The binder covered a patch on a helix-turn-helix domain-containing protein from Burkholderia, where helices and neighboring loops presented charged side chains among nonpolar ones. Every structure and binding outcome here was computed, not measured.

Target sequence: MSLHHENLAWEIELPSVKKIVLLAIARAANLNNRECCPSVQHLAFKCGLSESAVRSGIEALVELGLLEVMKVPGKGRVYRVMLGVEQPA

Starting antibody Fv: VH: QVQLVQSGGEVKKPGASVKVSCKASGYTFTVYRLSWVRQAPGQGLEWMGWIVPFNRKTNYEQKFQGRVTMTTDTSTGTAYMELRSLTSDDTAVYYCARLNPDLEPFGDEDPSAVWGQGTTVTVSS VL: DIQLTQSPDSLAVSLGERATINCKSSQSVYNDFTEKNKLAWYQQKPGQPPKLLIYWASTRASGVPDRFSGSGSGTDFTLTISSLQAEDVAVYYCQQYFNLRYTFGGGTKVDIK

In silico complex, binder last:
Amino acid sequence: MSLHHENLAWEIELPSVKKIVLLAIARAANLNNRECCPSVQHLAFKCGLSESAVRSGIEALVELGLLEVMKVPGKGRVYRVMLGVEQPA
Amino acid sequence: QVQLVQSGGEVKKPGASVKVSCKASGYTFTVYRLSWVRQAPGQGLEWMGWIVPFNRKTNYEQKFQGRVTMTTDTSTGTAYMELRSLTSDDTAVYYCARLNPDLEPFGDEDPSAVWGQGTTVTVSS
Amino acid sequence: DIQLTQSPDSLAVSLGERATINCKSSQSVYNDFTEKNKLAWYQQKPGQPPKLLIYWASTRASGVPDRFSGSGSGTDFTLTISSLQAEDVAVYYCQQYFNLRYTFGGGTKVDIK
Repeated sequence: MSLHHENLAWEIELPSVKKIVLLAIARAANLNNRECCPSVQHLAFKCGLSESAVRSGIEALVELGLLEVMKVPGKGRVYRVMLGVEQPA
Repeated sequence: QVQLVQSGGEVKKPGASVKVSCKASGYTFTVYRLSWVRQAPGQGLEWMGWIVPFNRKTNYEQKFQGRVTMTTDTSTGTAYMELRSLTSDDTAVYYCARLNPDLEPFGDEDPSAVWGQGTTVTVSS
Repeated sequence: DIQLTQSPDSLAVSLGERATINCKSSQSVYNDFTEKNKLAWYQQKPGQPPKLLIYWASTRASGVPDRFSGSGSGTDFTLTISSLQAEDVAVYYCQQYFNLRYTFGGGTKVDIK
């Protein structure tokens, strides 16, 4: 769980569904390795969304490059939060 | 509305480089992956690569690896594609585009792909 | 790398008749997490950028006439123009967005017979 990653997520301008899903995942993420594995059911509960909306929101965040996803045997889907480091122009 | 406006057409000699700009407006430039696609006269669409503006991560198609550089200027919302060591085979229209129509499934009810108007690059001796 | 093979390369159809364009992918573009086929169809007219017609294999984009329809799943996809109009003369491309290395089919030119 990391308030640091959540604070970074607040600074990203996004439509509300993508925003709340990113915030929930970023808060769950470990500070050091930026990873977490919350279930779709748990995210739906926390975000006040359907499971379908959470699934679509996650895939949109992956397409935007804000999340990376790994499938890990025994853990299911592991999310990595890609916030916190930007390359200056 | 969401727009991608590209720089004007260019004529180059073989061996030169070209740098095409793409100015984005109407959306949050830093978070959206932006692709470059080219189309030679009478030919199909060829994906060249993409850049993610907020961290400058790139992914180039193998054919262009080593010859292409994609960059951004986040202060102006502008993306750039530089192609070096041009040959006549590089004569094409070059597009910048957002190539995932799913990106707005819940914020906007209408998913869309967004394309720039294209930039004609002609390589001739 | 996901290869997309379109057929035919060109097609001539009488006004008001059906045009059928096929796209075959070298591997499945079905996302089992979202339960969507990550395949799109574009129309391109001379001198213009491509215009989105279909996403999720079968969903029409906003403003696209009902005569355009998409079908298929997994690896085999079809774009159908049920009653060809003069303004439908164009080149049509399929595109996959299943992975982050986007690819296009080779295109199908549609003309009036």

Binder residues are marked HC (heavy chain) or LC (light chain), and unmarked residues belong to the target. Numbering is sequential along each chain. Each variant was built from and compared with the incumbent, the best design so far.

The first variant combined HC V31A, HC E104G, LC F33A and LC Y102F and was predicted to impair binding severely. In the incumbent, LC F33 lay against V40, R55, I58, E59 and R77, HC E104 formed a salt bridge with K18, and LC Y102 hydrogen-bonded to E63, while HC V31 made only glancing contact. The swaps removed the groups behind these interactions, but the variant could not be placed reliably, and no single swap could be blamed.

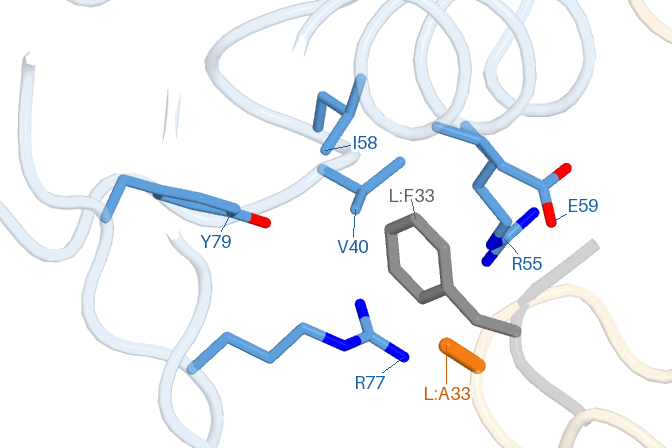
LC F33A is shown with V40, R55, I58, E59 and R77, the old side chain in gray, the new in orange and the target's residues in blue. In every panel, a dashed line is a polar contact in that particular model; the text goes by what most predictions agree on, which may be fewer bonds.

LC T34I, in CDR-L1, was predicted to improve binding and was carried forward. Isoleucine rested against R55 and E59 just as threonine had. Its larger, nonpolar side chain may have better covered the carbon stems of those charged residues.

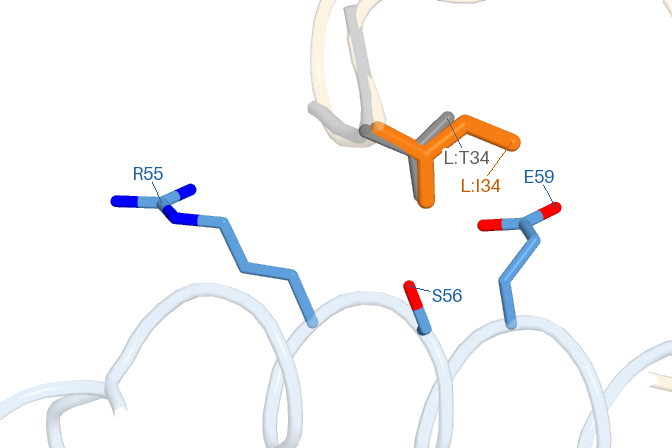
LC T34I is shown beside R55, S56 and E59.

Together, HC F54W, HC K57T, HC L103I and LC K38M were predicted to impair binding greatly. HC F54 had touched L66, and HC L103 had touched A60 and L64. Salt bridges had joined HC K57 to E68 and LC K38 to E59 and E63. Removing positive charge opposite these glutamates plausibly hurt, although no dependable pose emerged to show it.

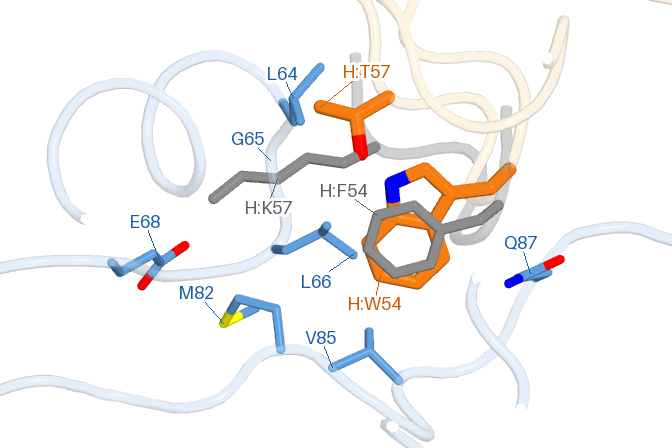
HC F54W and HC K57T appear with L64, G65, L66 and E68.

With HC T28W, HC Y32W, HC E109D and LC F33H, the prediction was impaired binding. HC W28 kept the hydrogen bond to E13 and added packing on E13 and L14, HC W32 still met L64, and HC position 109 remained without a steady partner. LC H33 hydrogen-bonded to R77 but gave up V40, R55 and I58, a likely source of the decline.

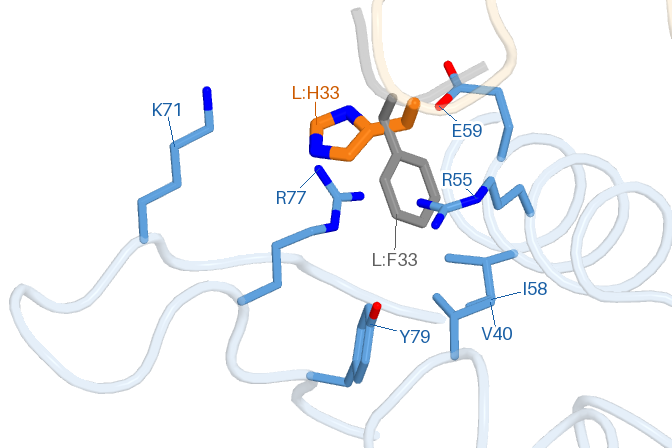
LC F33H appears among V40, R55, I58 and R77.

HC V52L, in CDR-H2, left predicted binding about the same and was not kept. Leucine settled against L64, which valine had only grazed, but elsewhere HC F106 lost P15, perhaps cancelling the gain.

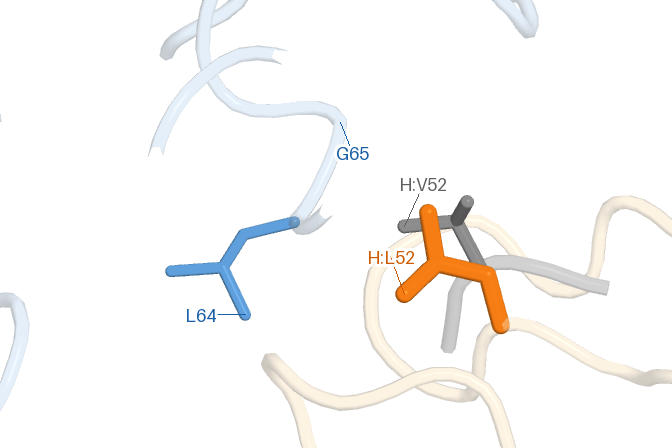
HC V52L is drawn next to L64 and G65.

A variant carrying HC F54K, HC K57N, HC E109D and LC K38R was predicted to impair binding sharply. It replaced the ring lying on L66 and the lysine paired with E68, while retaining a positive charge at LC position 38; HC E109 had lacked a steady contact. With no trustworthy model of the complex, the cause stayed unresolved.

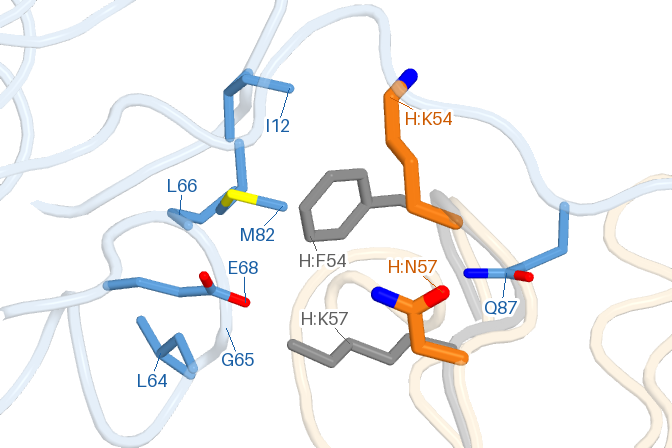
HC F54K and HC K57N are laid onto the incumbent's pose near L64, L66 and E68.

HC Y32S, HC N55K, HC F106Y and LC I34R together made little predicted difference, so the incumbent stayed. In a shifted pose, LC R34 gained a salt bridge to E59, but HC S32 lost L64, HC Y106 kept V17 without P15, and HC K55 remained peripheral. HC D102 also came near the like-charged E59. Gains and losses may have balanced.

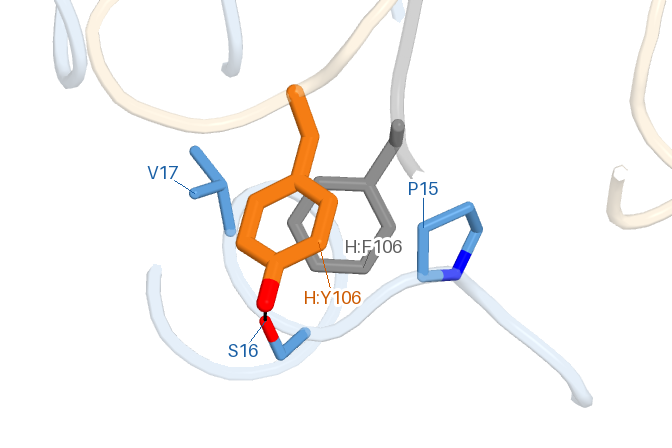
HC F106Y is shown with P15, S16 and V17.

The combination of HC T28L, HC R33L, HC K57R and LC Y102R was predicted to improve binding and became the incumbent. HC L28 traded a hydrogen bond to E13 for packing along E13, L14 and P15. HC L33 still lay against E63 but lost the arginine's polar bonds to it, while LC R102 formed a salt bridge with E63, which the tyrosine had by then only brushed. HC R57 left E68 to hydrogen-bond with the backbone of E63 and L64. In effect, a positive partner for E63 moved from the heavy chain to the light. The pose shifted too, so the credit belonged to the set.

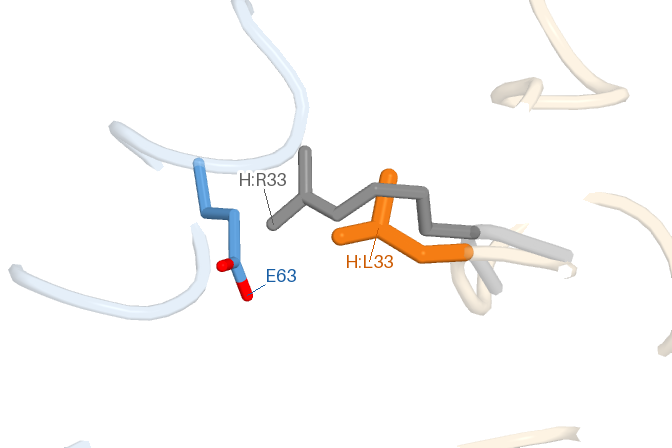
HC R33L is shown at E63, with the old binder laid onto the new pose.

On its own, LC F33V was predicted to impair binding. Valine kept the backbone hydrogen bond to R55 and the contact with I58, but lost the packing on V40, R55, E59 and R77. New polar contacts from neighboring binder residues did not compensate, suggesting that this site needed the breadth of the phenyl ring.

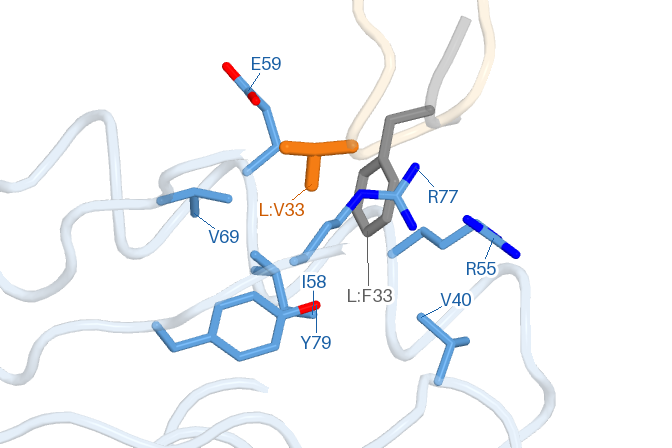
LC F33V is drawn with V40, R55, I58, E59 and R77.

For HC R57W, the computed outcome was impaired binding. Tryptophan lay against G65 and Q87 and made a backbone hydrogen bond to Q87, but arginine's bonds to the E63 and L64 backbone disappeared. Those bonds at the end of a helix may have been worth more than the added packing.

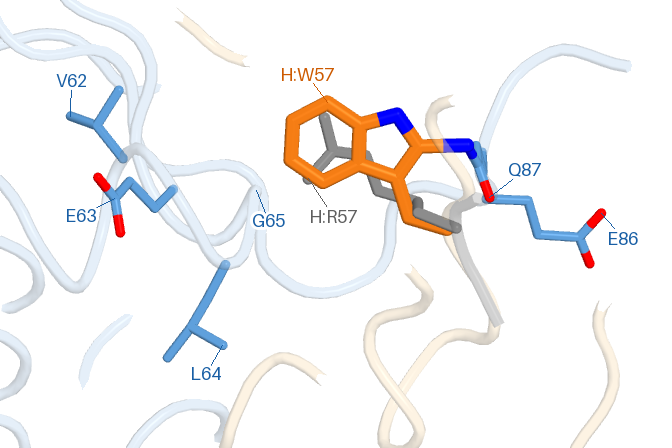
HC R57W appears beside E63, L64, G65 and Q87.

After HC Y32L, predicted binding was essentially unchanged, and the swap was dropped. Leucine lost the tyrosine's contact with P15, and as the pose shifted, HC L28 slipped off L14 and P15. New salt bridges from HC R57 to E68 and LC K38 to E59 possibly offset this.

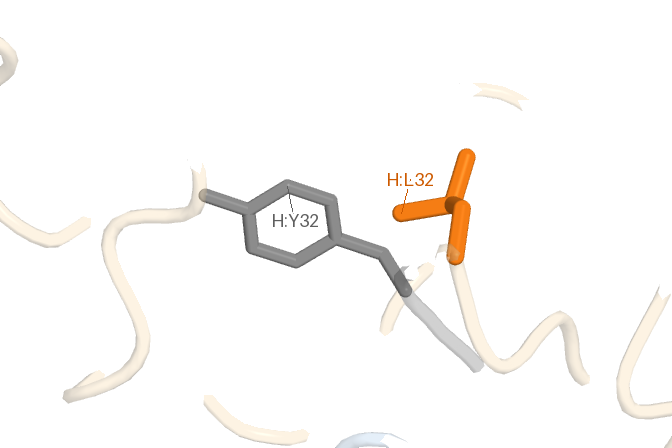
HC Y32L is shown with the old binder laid onto the new pose.

HC D102Y, in CDR-H3, was predicted neither to improve nor to impair binding appreciably, and the incumbent stood. Aspartate had sat near the like-charged E63, whereas tyrosine hydrogen-bonded to it and packed against both it and A60. These seemingly better contacts did not explain the flat result.

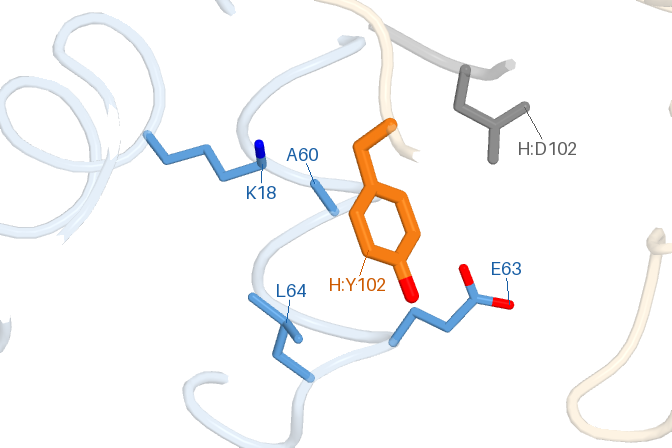
HC D102Y is drawn among K18, A60, E63 and L64.

The CDR-H2 swap HC F54I was predicted to improve binding and was retained. Phenylalanine had rested on I12 and L66, while isoleucine only skimmed I12, and HC R57 gained contact with G65. The smaller side chain may have let the loop settle, but the contacts gave no clear explanation.

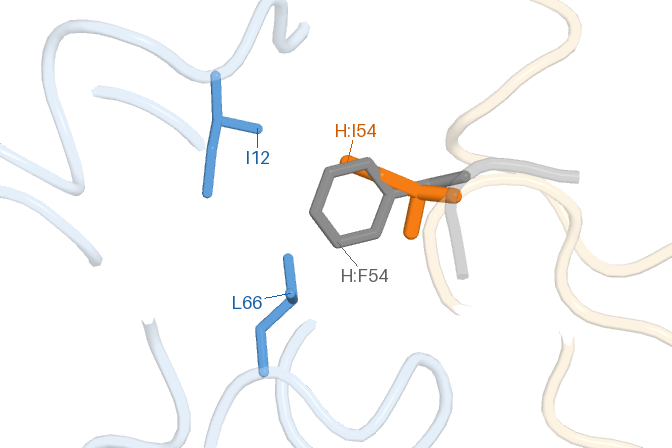
HC F54I appears with I12 and L66.

HC L103P, HC G107S, LC E35K and LC L100M were jointly predicted to improve binding, and all were carried forward. The swapped residues' own contacts did not show why: HC P103 lost leucine's contact with K18, HC S107 and LC M100 had no steady partners, and LC K35 approached the like-charged R55. Elsewhere, HC V31 and HC E104 gained packing on P15, and HC N100 hydrogen-bonded to E63. Adding proline and removing glycine both restrict a backbone, so a better-organized CDR-H3 was one possibility.

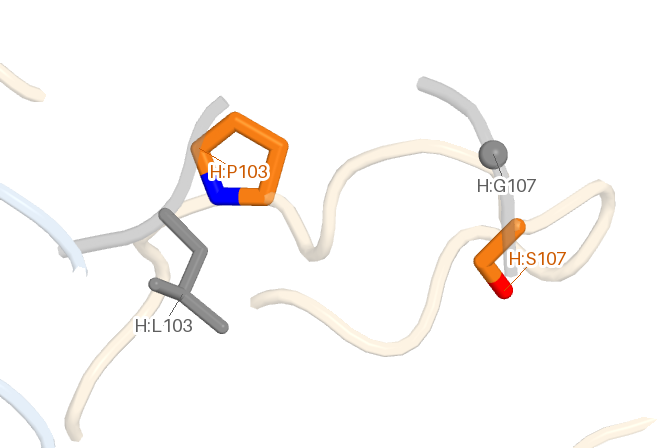
HC L103P and HC G107S are shown with the old binder laid onto the new pose.

Combining HC V31W, HC V52N, LC F33S and LC R102K was predicted to impair binding severely. HC W31 still covered L14 and P15, LC K102 still paired with E63, and HC N52 exchanged packing on L64 for a hydrogen bond to its backbone. LC S33 hydrogen-bonded to E59 but lost all the ring's packing. That loss was the leading suspect given the valine result, though it was not isolated here.

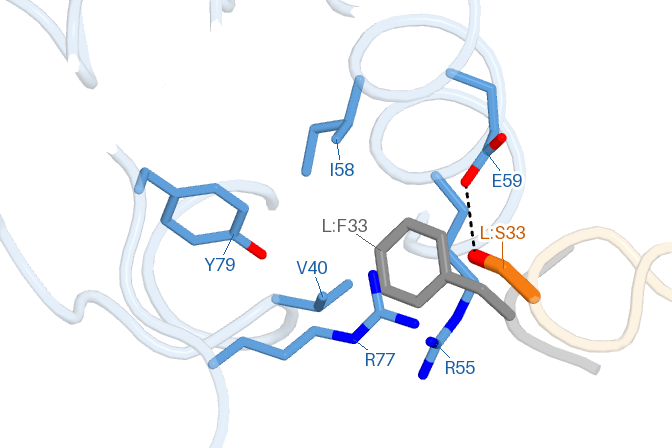
LC F33S is shown among V40, R55, I58, E59 and R77.

The best design overall carried HC T28L, HC R33L, HC F54I, HC K57R, HC L103P, HC G107S, LC T34I, LC E35K, LC L100M and LC Y102R. Its interface was modelled confidently, and it was predicted to bind far better than the start.

Final sequence: VH: QVQLVQSGGEVKKPGASVKVSCKASGYLFTVYLLSWVRQAPGQGLEWMGWIVPINRRTNYEQKFQGRVTMTTDTSTGTAYMELRSLTSDDTAVYYCARLNPDPEPFSDEDPSAVWGQGTTVTVSS VL: DIQLTQSPDSLAVSLGERATINCKSSQSVYNDFIKKNKLAWYQQKPGQPPKLLIYWASTRASGVPDRFSGSGSGTDFTLTISSLQAEDVAVYYCQQYFNMRRTFGGGTKVDIK

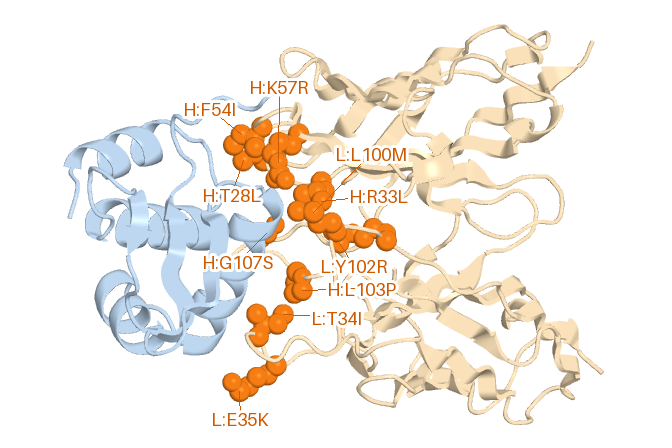
The whole final complex shows the target in pale blue and the binder in pale orange, with side chains that differ from the start as orange spheres.

Against this target, the predictions favored a broad nonpolar ring at LC position 33, spanning V40, R55, I58, E59 and R77, with LC I34 beside it and LC N31 hydrogen-bonding to E59. Around E63, they favored a positive charge from LC R102, a hydrogen bond from HC N100 and packing from HC L33. Aliphatic HC L28 and HC V31 covered the loop from E13 to P15, HC V52 met L64, HC P105 and HC F106 covered V17, and acidic HC E104 paired with K18. Single swaps favored isoleucine over phenylalanine at HC position 54 and arginine over tryptophan at HC position 57. The predictions argued against smaller or polar replacements for LC F33 and, less certainly, against stripping positive charges from opposite the target's glutamates without supplying others.